Mutations in a minibinder designed against Rhodobacterales RuvC

The target was the crossover junction endodeoxyribonuclease RuvC from Rhodobacterales.

Target sequence: MQIIGIDPGLRKTGWGIVSVEGNIITHVSNGTLKSSESNDLSQRLLEIFVQLVKVIEDFKPEVAAVENTFINKDAAGALKLGQARAIALLAPAKLNLPVFEYAPNTIKKAVVGVGHADKLQVKTMVQIQLPKAKFDGQDSVDALSIALCHAYQYKNQDKLKRAISKAG

Starting binder sequence: DSEESDEVLARMRALGQLPGILAAGPSDEADELADELVSLLMKAYRAAKEGNEEEMERYIREARRIIRRLVEIMEEEEQ

Modelled complex:
């Protein structure tokens, strides 16, 4: 099963893809999508959307995982993030992928083991778990973290689904 | 690029998955142990990259002690 993780951002949107086979999670690809700061908002959203659709069409992941990031201290920044997040949800939905959302602390807890992990801890732990990954900046690390988080949650759900099926 | 390098990477990958699994609960003690475990795994990884197998193995042994304590805590929380 291939999972795309998406780290939304209006200027930069990170994406990362992992493959899950049994207990083994492997790196597939990662990158950063950019929009032009000189373009109007509608054009910037379109730029991210088109690039994201192309990544999904090229790699054909089966599931999308998106970070549910909220910035409480800056209303303007929270609005821009919300707009970018909407695109990150819309693109996989347009292509009929199931979409899952994760809070930042949930992602860090799943990937590192502590919800307060700093950037170096996240980067190093992601590299340990995905040894062949070559990061394209921090956005790639964060996007791969989101994909890893879903991979670990999927394993837990599979155990529950098997237990429910056996009981029915 | 060597079979030994792939084996080291596979060991580190397996260990790297454990903090999130073992410290998933709300325990403050488990969180503190997870912090220590992450620090040890980062040190082991750095030692491996530097070719210092002796230091890598030392940090892995220390990490395994923390893993055992985390397993004990997780089992107590299930009771």
């Amino acid at each position: 099963m291939q999972i795309i993780g998406i780290d939304p951002g209006l200027r930069k949107t990170g994406w990362g893809i992992v493959s899950v086979e049994g207990n083994i999670i492997t790196h597939v690809s990662n990158g950063t999508l950019k929009s032009s700061e000189s373009n109007d908002l509608s054009q910037r959203l379109l730029e991210i959307f088109v690039q994201l659709v192309k990544v999904i069409e090229d790699f054909k992941p089966e599931v999308a995982a998106v970070e549910n990031t909220f910035i409480n201290k800056d209303a303007a920044g929270a609005l821009k993030l919300g707009q970018a997040r909407a695109i990150a949800l819309l693109a996989p939905a347009k292509l009929n992928l199931p979409v899952f959302e994760y809070a930042p602390n949930t992602i860090k807890k799943a990937v590192v083991g502590v919800g307060h992990a700093d950037k170096l801890q996240v980067k190093t732990m992601v590299q340990i778990q995905l040894p062949k990954a070559k990061f394209d900046g921090q956005d790639s690390v964060d996007a791969l973290s989101i994909a890893l988080c879903h991979a670990y949650q999927y394993k837990n759900q599979d155990k529950l689904k098997r237990a429910i099926s056996k009981a029915g | 690029d060597s079979e030994e390098s792939d084996e080291v990477l596979a060991r580190m990958r397996a260990l790297g998955q454990l903090p999130g699994i073992l410290a998933a609960g709300p325990s403050d003690e488990a969180d503190e142990l997870a912090d220590e475990l992450v620090s040890l795994l980062m040190k082991a990884y750095r030692a491996a990259k530097e070719g210092n197998e002796e230091e890598m193995e030392r940090y892995i042994r220390e990490a395994r002690r923390i893993i055992r304590r985390l397993v004990e805590i997780m089992e107590e929380e299930e009771q």

All structures and effects on binding described here were computed, not measured, and may be mistaken.

Trial 1 made L18I in the starting design and was expected to reduce affinity sharply. Leu18, in the binder's first helix, had no stable contact with the target, whereas Ile18 rested against target Ile164. The added contact did not explain the loss. Isoleucine branches close to the backbone and suits a helix less well than leucine, so the cost may have arisen within the binder.

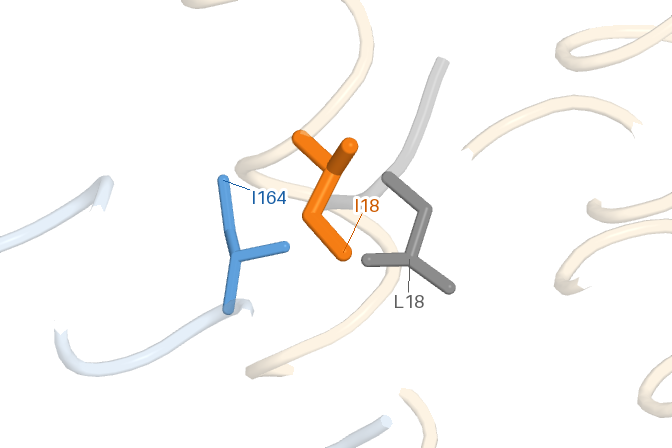
L18I beside target Ile164, with the old side chain in gray, the new one in orange and target residues in blue. Dashes in these pictures mark polar contacts in a single prediction; only those that persist from model to model count as bonds in the text.

For trial 2, R13Y+D35E, a large drop in affinity was predicted. Binder Arg13, in the first helix, had lain against target Gln129 and Pro131. Binder Asp35, in the second, had touched target Val114 and hydrogen-bonded to His116. The variant could not be placed reliably on the target, so its contacts were unknown. Either the rigid ring or the longer acid could have been responsible.

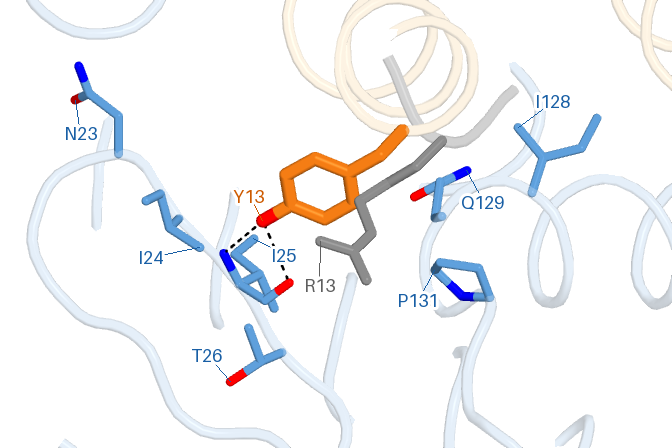
R13Y with nearby target residues, including Ile24, Gln129 and Pro131.

A34R+M42K, in trial 3, was also expected to reduce affinity greatly, and its binding position was uncertain. In the binder's second helix, Ala34 had only grazed target Gly113 and Val114, while Met42 had nestled against Leu120, Gln121 and Thr124. Lysine may have brought a charge to a surface better served by a nonpolar chain, or arginine may have lacked room.

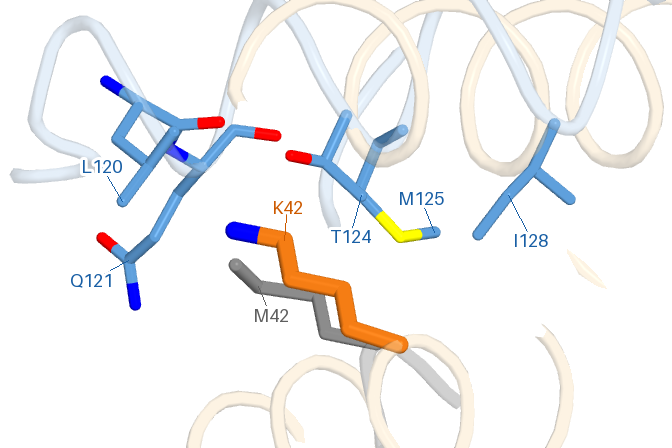
M42K, with the variant superimposed on the earlier design's pose, near target Leu120, Gln121, Thr124 and Met125.

Trial 4 tested G20Y+A34Y, for which the prediction was much weaker binding. Binder Gly20 had skimmed target Lys109, Ala110, Val112 and Gly113, and Ala34 had sat close to the same stretch. No dependable arrangement of the complex emerged. Aromatic rings may have crowded a place where small residues let the chains approach, although neither mutation was tested alone.

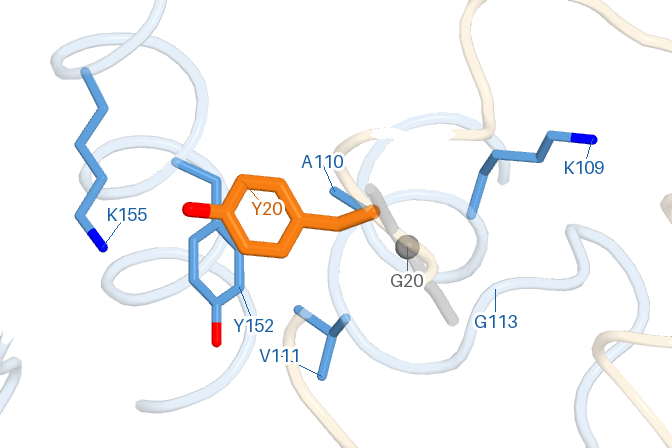
G20Y, with the variant superimposed on the earlier design's pose, near target Lys109, Ala110 and Gly113.

In trial 5, R13G alone was expected to reduce affinity steeply, again leaving the binder's placement unresolved. Glycine removed the side chain that had covered target Gln129 and Pro131. It also tends to loosen helices, so lost packing and lost rigidity were both plausible causes.

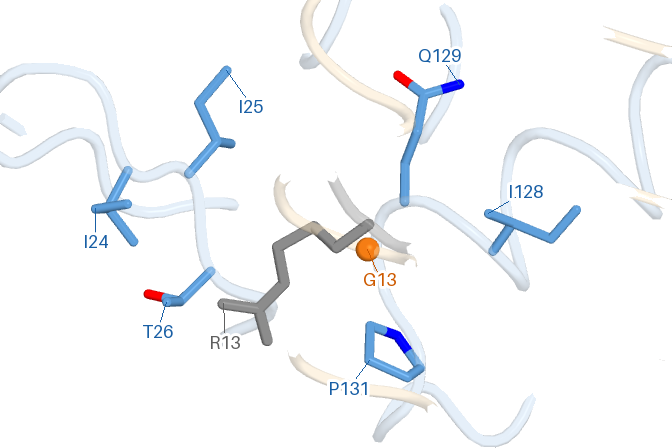
R13G with nearby target residues, including Gln129 and Pro131.

Trial 6 introduced R13Q+P19H and was expected to enhance affinity. Binder Gln13 kept arginine's contacts with target Gln129 and Pro131, added Ile24, and hydrogen-bonded to the backbone of Ile25 and Gln129. An amide can both donate and accept hydrogen bonds, which suits exposed backbone. Further along the first helix, Pro19 had only brushed target Val112, Gly113 and Met125, whereas His19 settled against Val112. Removing proline may also have eased the helix.

The binder shifted as well. Its Gln17 gained contact with target Ile24 and Ile25 and a hydrogen bond to the Ile25 backbone. Binder Gly16 and Ala23 lost their backbone hydrogen bonds to target Gln129 and Lys109, respectively, and binder Met42 left Leu120. The benefit could not be assigned to either mutation separately. This variant became the current lead.

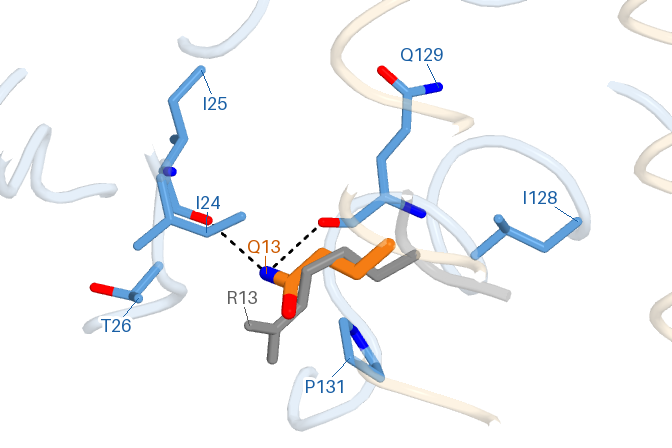
R13Q with nearby target residues, including Ile24, Ile25, Gln129 and Pro131.

V38A, added in trial 7, was expected to enhance affinity further. Val38, in the binder's second helix, had touched target Val112, His116 and Met125. Ala38 kept only Met125, while binder Asp35 gained contact with target Gly113. The smaller, helix-favoring residue may have let the helix sit more comfortably against the target loop. The current lead now carried R13Q+P19H+V38A.

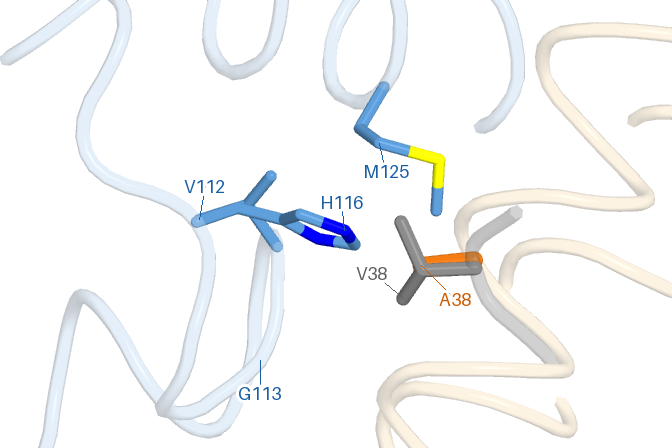
V38A with target Val112, Gly113, His116 and Met125.

Trial 8, D35M+R46E, was expected to reduce affinity relative to the current lead. Binder Asp35 had lain against target Gly113 and Val114 and hydrogen-bonded to the backbone of Val114 and Gly115. Met35 kept only the Val114 contact, having no carboxylate to accept those bonds. Binder Ala38 gained target Val112, but binder His19 lost its hydrogen bond to the target Ala110 backbone, Asp31 left Val114, and Tyr45 left Thr124. Binder position 46 had no lasting target contact before or after. The missing loop bonds were a likely cause, though the charge reversal could have contributed.

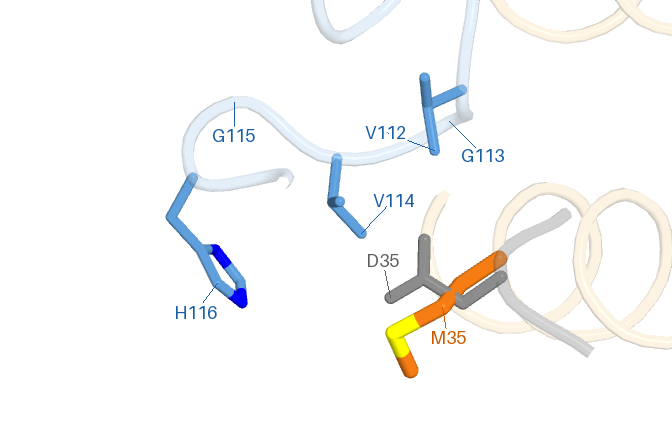
D35M beside target residues Val112 through His116.

A severe reduction in affinity was expected from L37F in trial 9. Neither leucine nor phenylalanine at this second-helix position engaged the target consistently, yet binder Gln17 lost target Ile24 and binder His19 lost its bond to the Ala110 backbone. The larger ring may have disturbed the binder's own packing and so affected the interface indirectly.

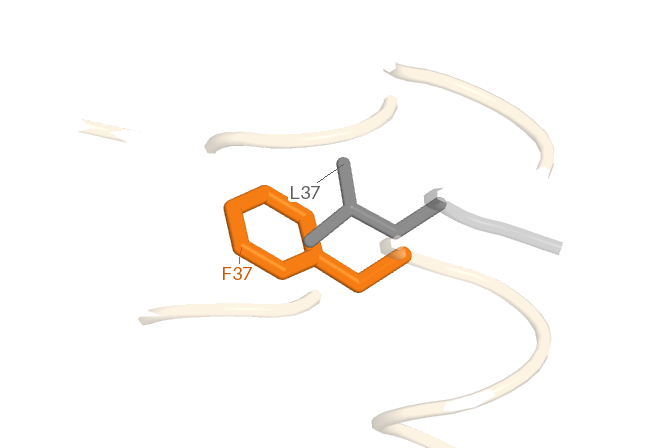
L37F, with no target residue close enough to be drawn.

Trial 10 made Q17W, which was expected to reduce affinity heavily. Binder Gln17 had fitted among target Ile24, Ile25, Gln129 and Tyr152, hydrogen-bonding to the backbone of Ile25 and Gln129. Trp17 kept that packing and reached Asn23, but lost the Ile25 bond. Binder Gln13 traded target Ile24 for Gln129 packing, and binder Ile21 left target Lys155. The added surface apparently did not compensate for the amide's fit.

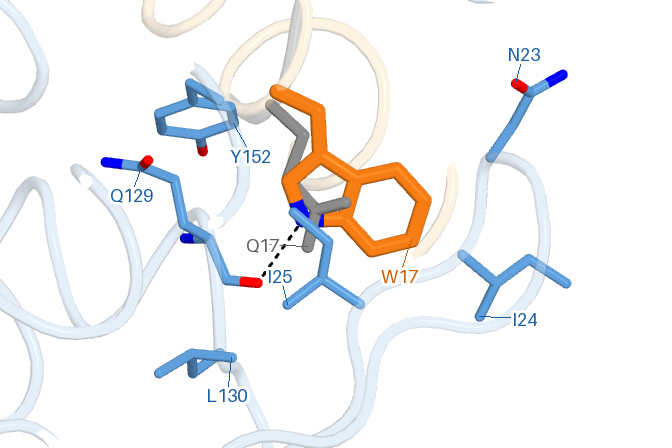
Q17W with nearby target residues, including Asn23, Ile25, Gln129 and Tyr152.

With A24L+E53L in trial 11, predicted affinity was essentially unchanged. Ala24, in the binder's first helix, had scarcely reached target Asn156, whereas Leu24 lay against Ala110, Tyr152 and Gln153. Position 53, in the third helix, stayed out of regular contact. Binder Ile21 lost target Lys155, which may have offset the new packing. The current lead was kept.

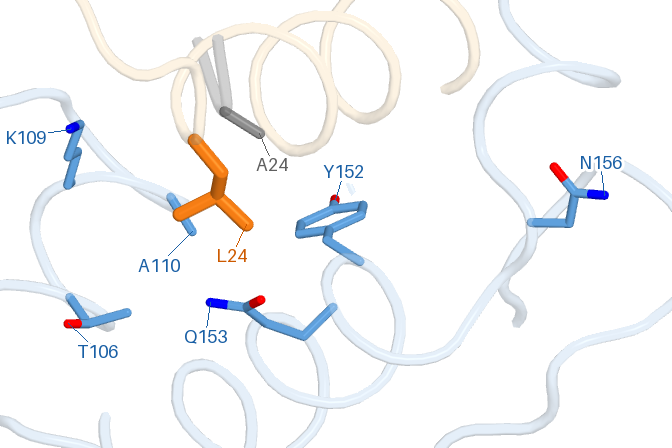
A24L with nearby target residues, including Ala110, Tyr152, Gln153 and Asn156.

Q17Y, in trial 12, was expected to reduce affinity substantially. Binder Tyr17 hydrogen-bonded to target Asn23 and touched Asn23, Ile25 and Tyr152, but gave up glutamine's backbone bonds and its packing on Ile24 and Gln129. Binder Gln13 again exchanged Ile24 for Gln129 packing, and His19 lost its Ala110 bond. Together with the tryptophan result, this suggested that the site preferred a slender amide to a ring.

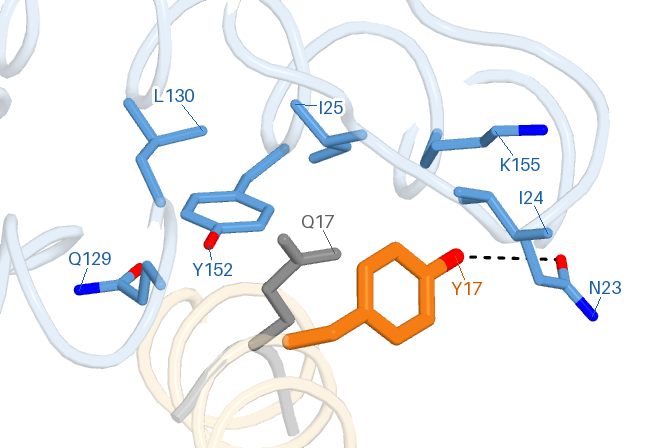
Q17Y with nearby target residues, including Asn23, Ile25, Gln129 and Tyr152.

Trial 13 tested A24L alone and was expected to leave affinity about the same. Binder Leu24 again met target Ala110, Tyr152 and Gln153, and binder Asp35 gained a backbone hydrogen bond with target His116. The site evidently had room for leucine, but the extra contacts brought no predicted benefit. The similarity to trial 11 implied that E53L had mattered little. A24L was not carried forward.

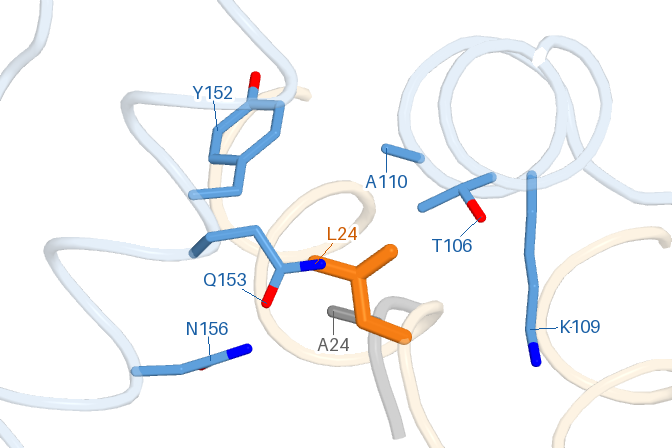
A24L with nearby target residues, including Thr106, Ala110, Tyr152 and Gln153.

In trial 14, Q13H was expected to reduce affinity by a wide margin. Binder His13 preserved glutamine's packing on target Ile24 and Pro131 and its bonds to the Ile25 and Gln129 backbone, and added packing on Gln129. Binder Tyr45 gained target Gln127, while binder Gln17 lost Ile24. These modest changes did not account for so large an effect.

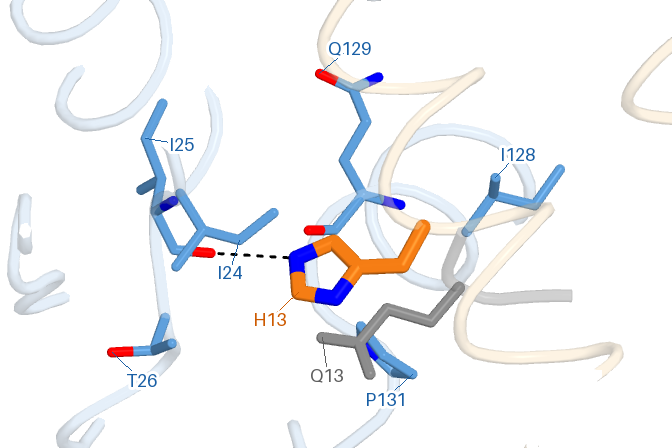
Q13H with nearby target residues, including Ile24, Ile25, Gln129 and Pro131.

Trial 15 combined I21N+D35M, and a major reduction in affinity was expected. Ile21, in the binder's first helix, had rested on target Tyr152 and Lys155, while the polar Asn21 kept only Tyr152. Binder Met35 again retained Val114 but lost Gly113 and the loop hydrogen bonds. Binder Gln17 left target Ile24 and Tyr152, and His19 lost its Ala110 bond. The drop exceeded that in trial 8, hinting that nonpolar packing at position 21 mattered, though neither mutation was isolated.

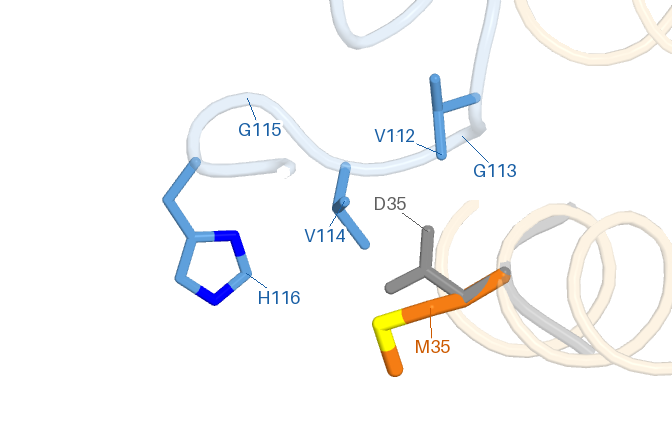
D35M with target Val112, Gly113, Val114, Gly115 and His116.

The best design overall was that of trial 7, R13Q+P19H+V38A. It had a confidently modelled interface and was expected to bind far more strongly than the starting design.

Final binder sequence: DSEESDEVLARMQALGQLHGILAAGPSDEADELADELASLLMKAYRAAKEGNEEEMERYIREARRIIRRLVEIMEEEEQ

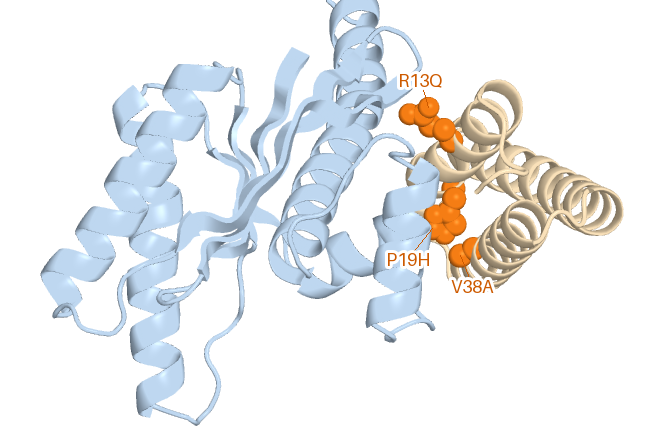
The final complex, with the target in pale blue, the binder in pale orange and the side chains that differ from the start as orange spheres.

Overall, the predictions favored polar side chains that reached the target's exposed backbone. Binder Gln13 and Gln17 bonded to the backbone of target Ile25 and Gln129, His19 to that of Ala110, and Asp35 to that of Val114 and Gly115. The evidence was most direct for the two glutamines, since positions 19 and 35 changed only alongside other mutations. Binder Asp31 formed a salt bridge with target Lys109, and Ser39 hydrogen-bonded to His116, though neither was varied.

Around these bonds lay largely nonpolar packing. Binder Leu9 met target Pro131, Met12 and Tyr45 met Ile128, Ile21 met Tyr152 and Lys155, and Ala38, Leu41 and Met42 met Met125. The predictions preferred alanine to valine at position 38 and were indifferent to leucine at 24. They disfavored rings at 13 and 17, glycine at 13, isoleucine at 18 and phenylalanine at 37. Less certainly, because these mutations came in pairs, they argued against bulk at 20 and 34, polar or charged residues at 21 and 42, and replacing Asp35.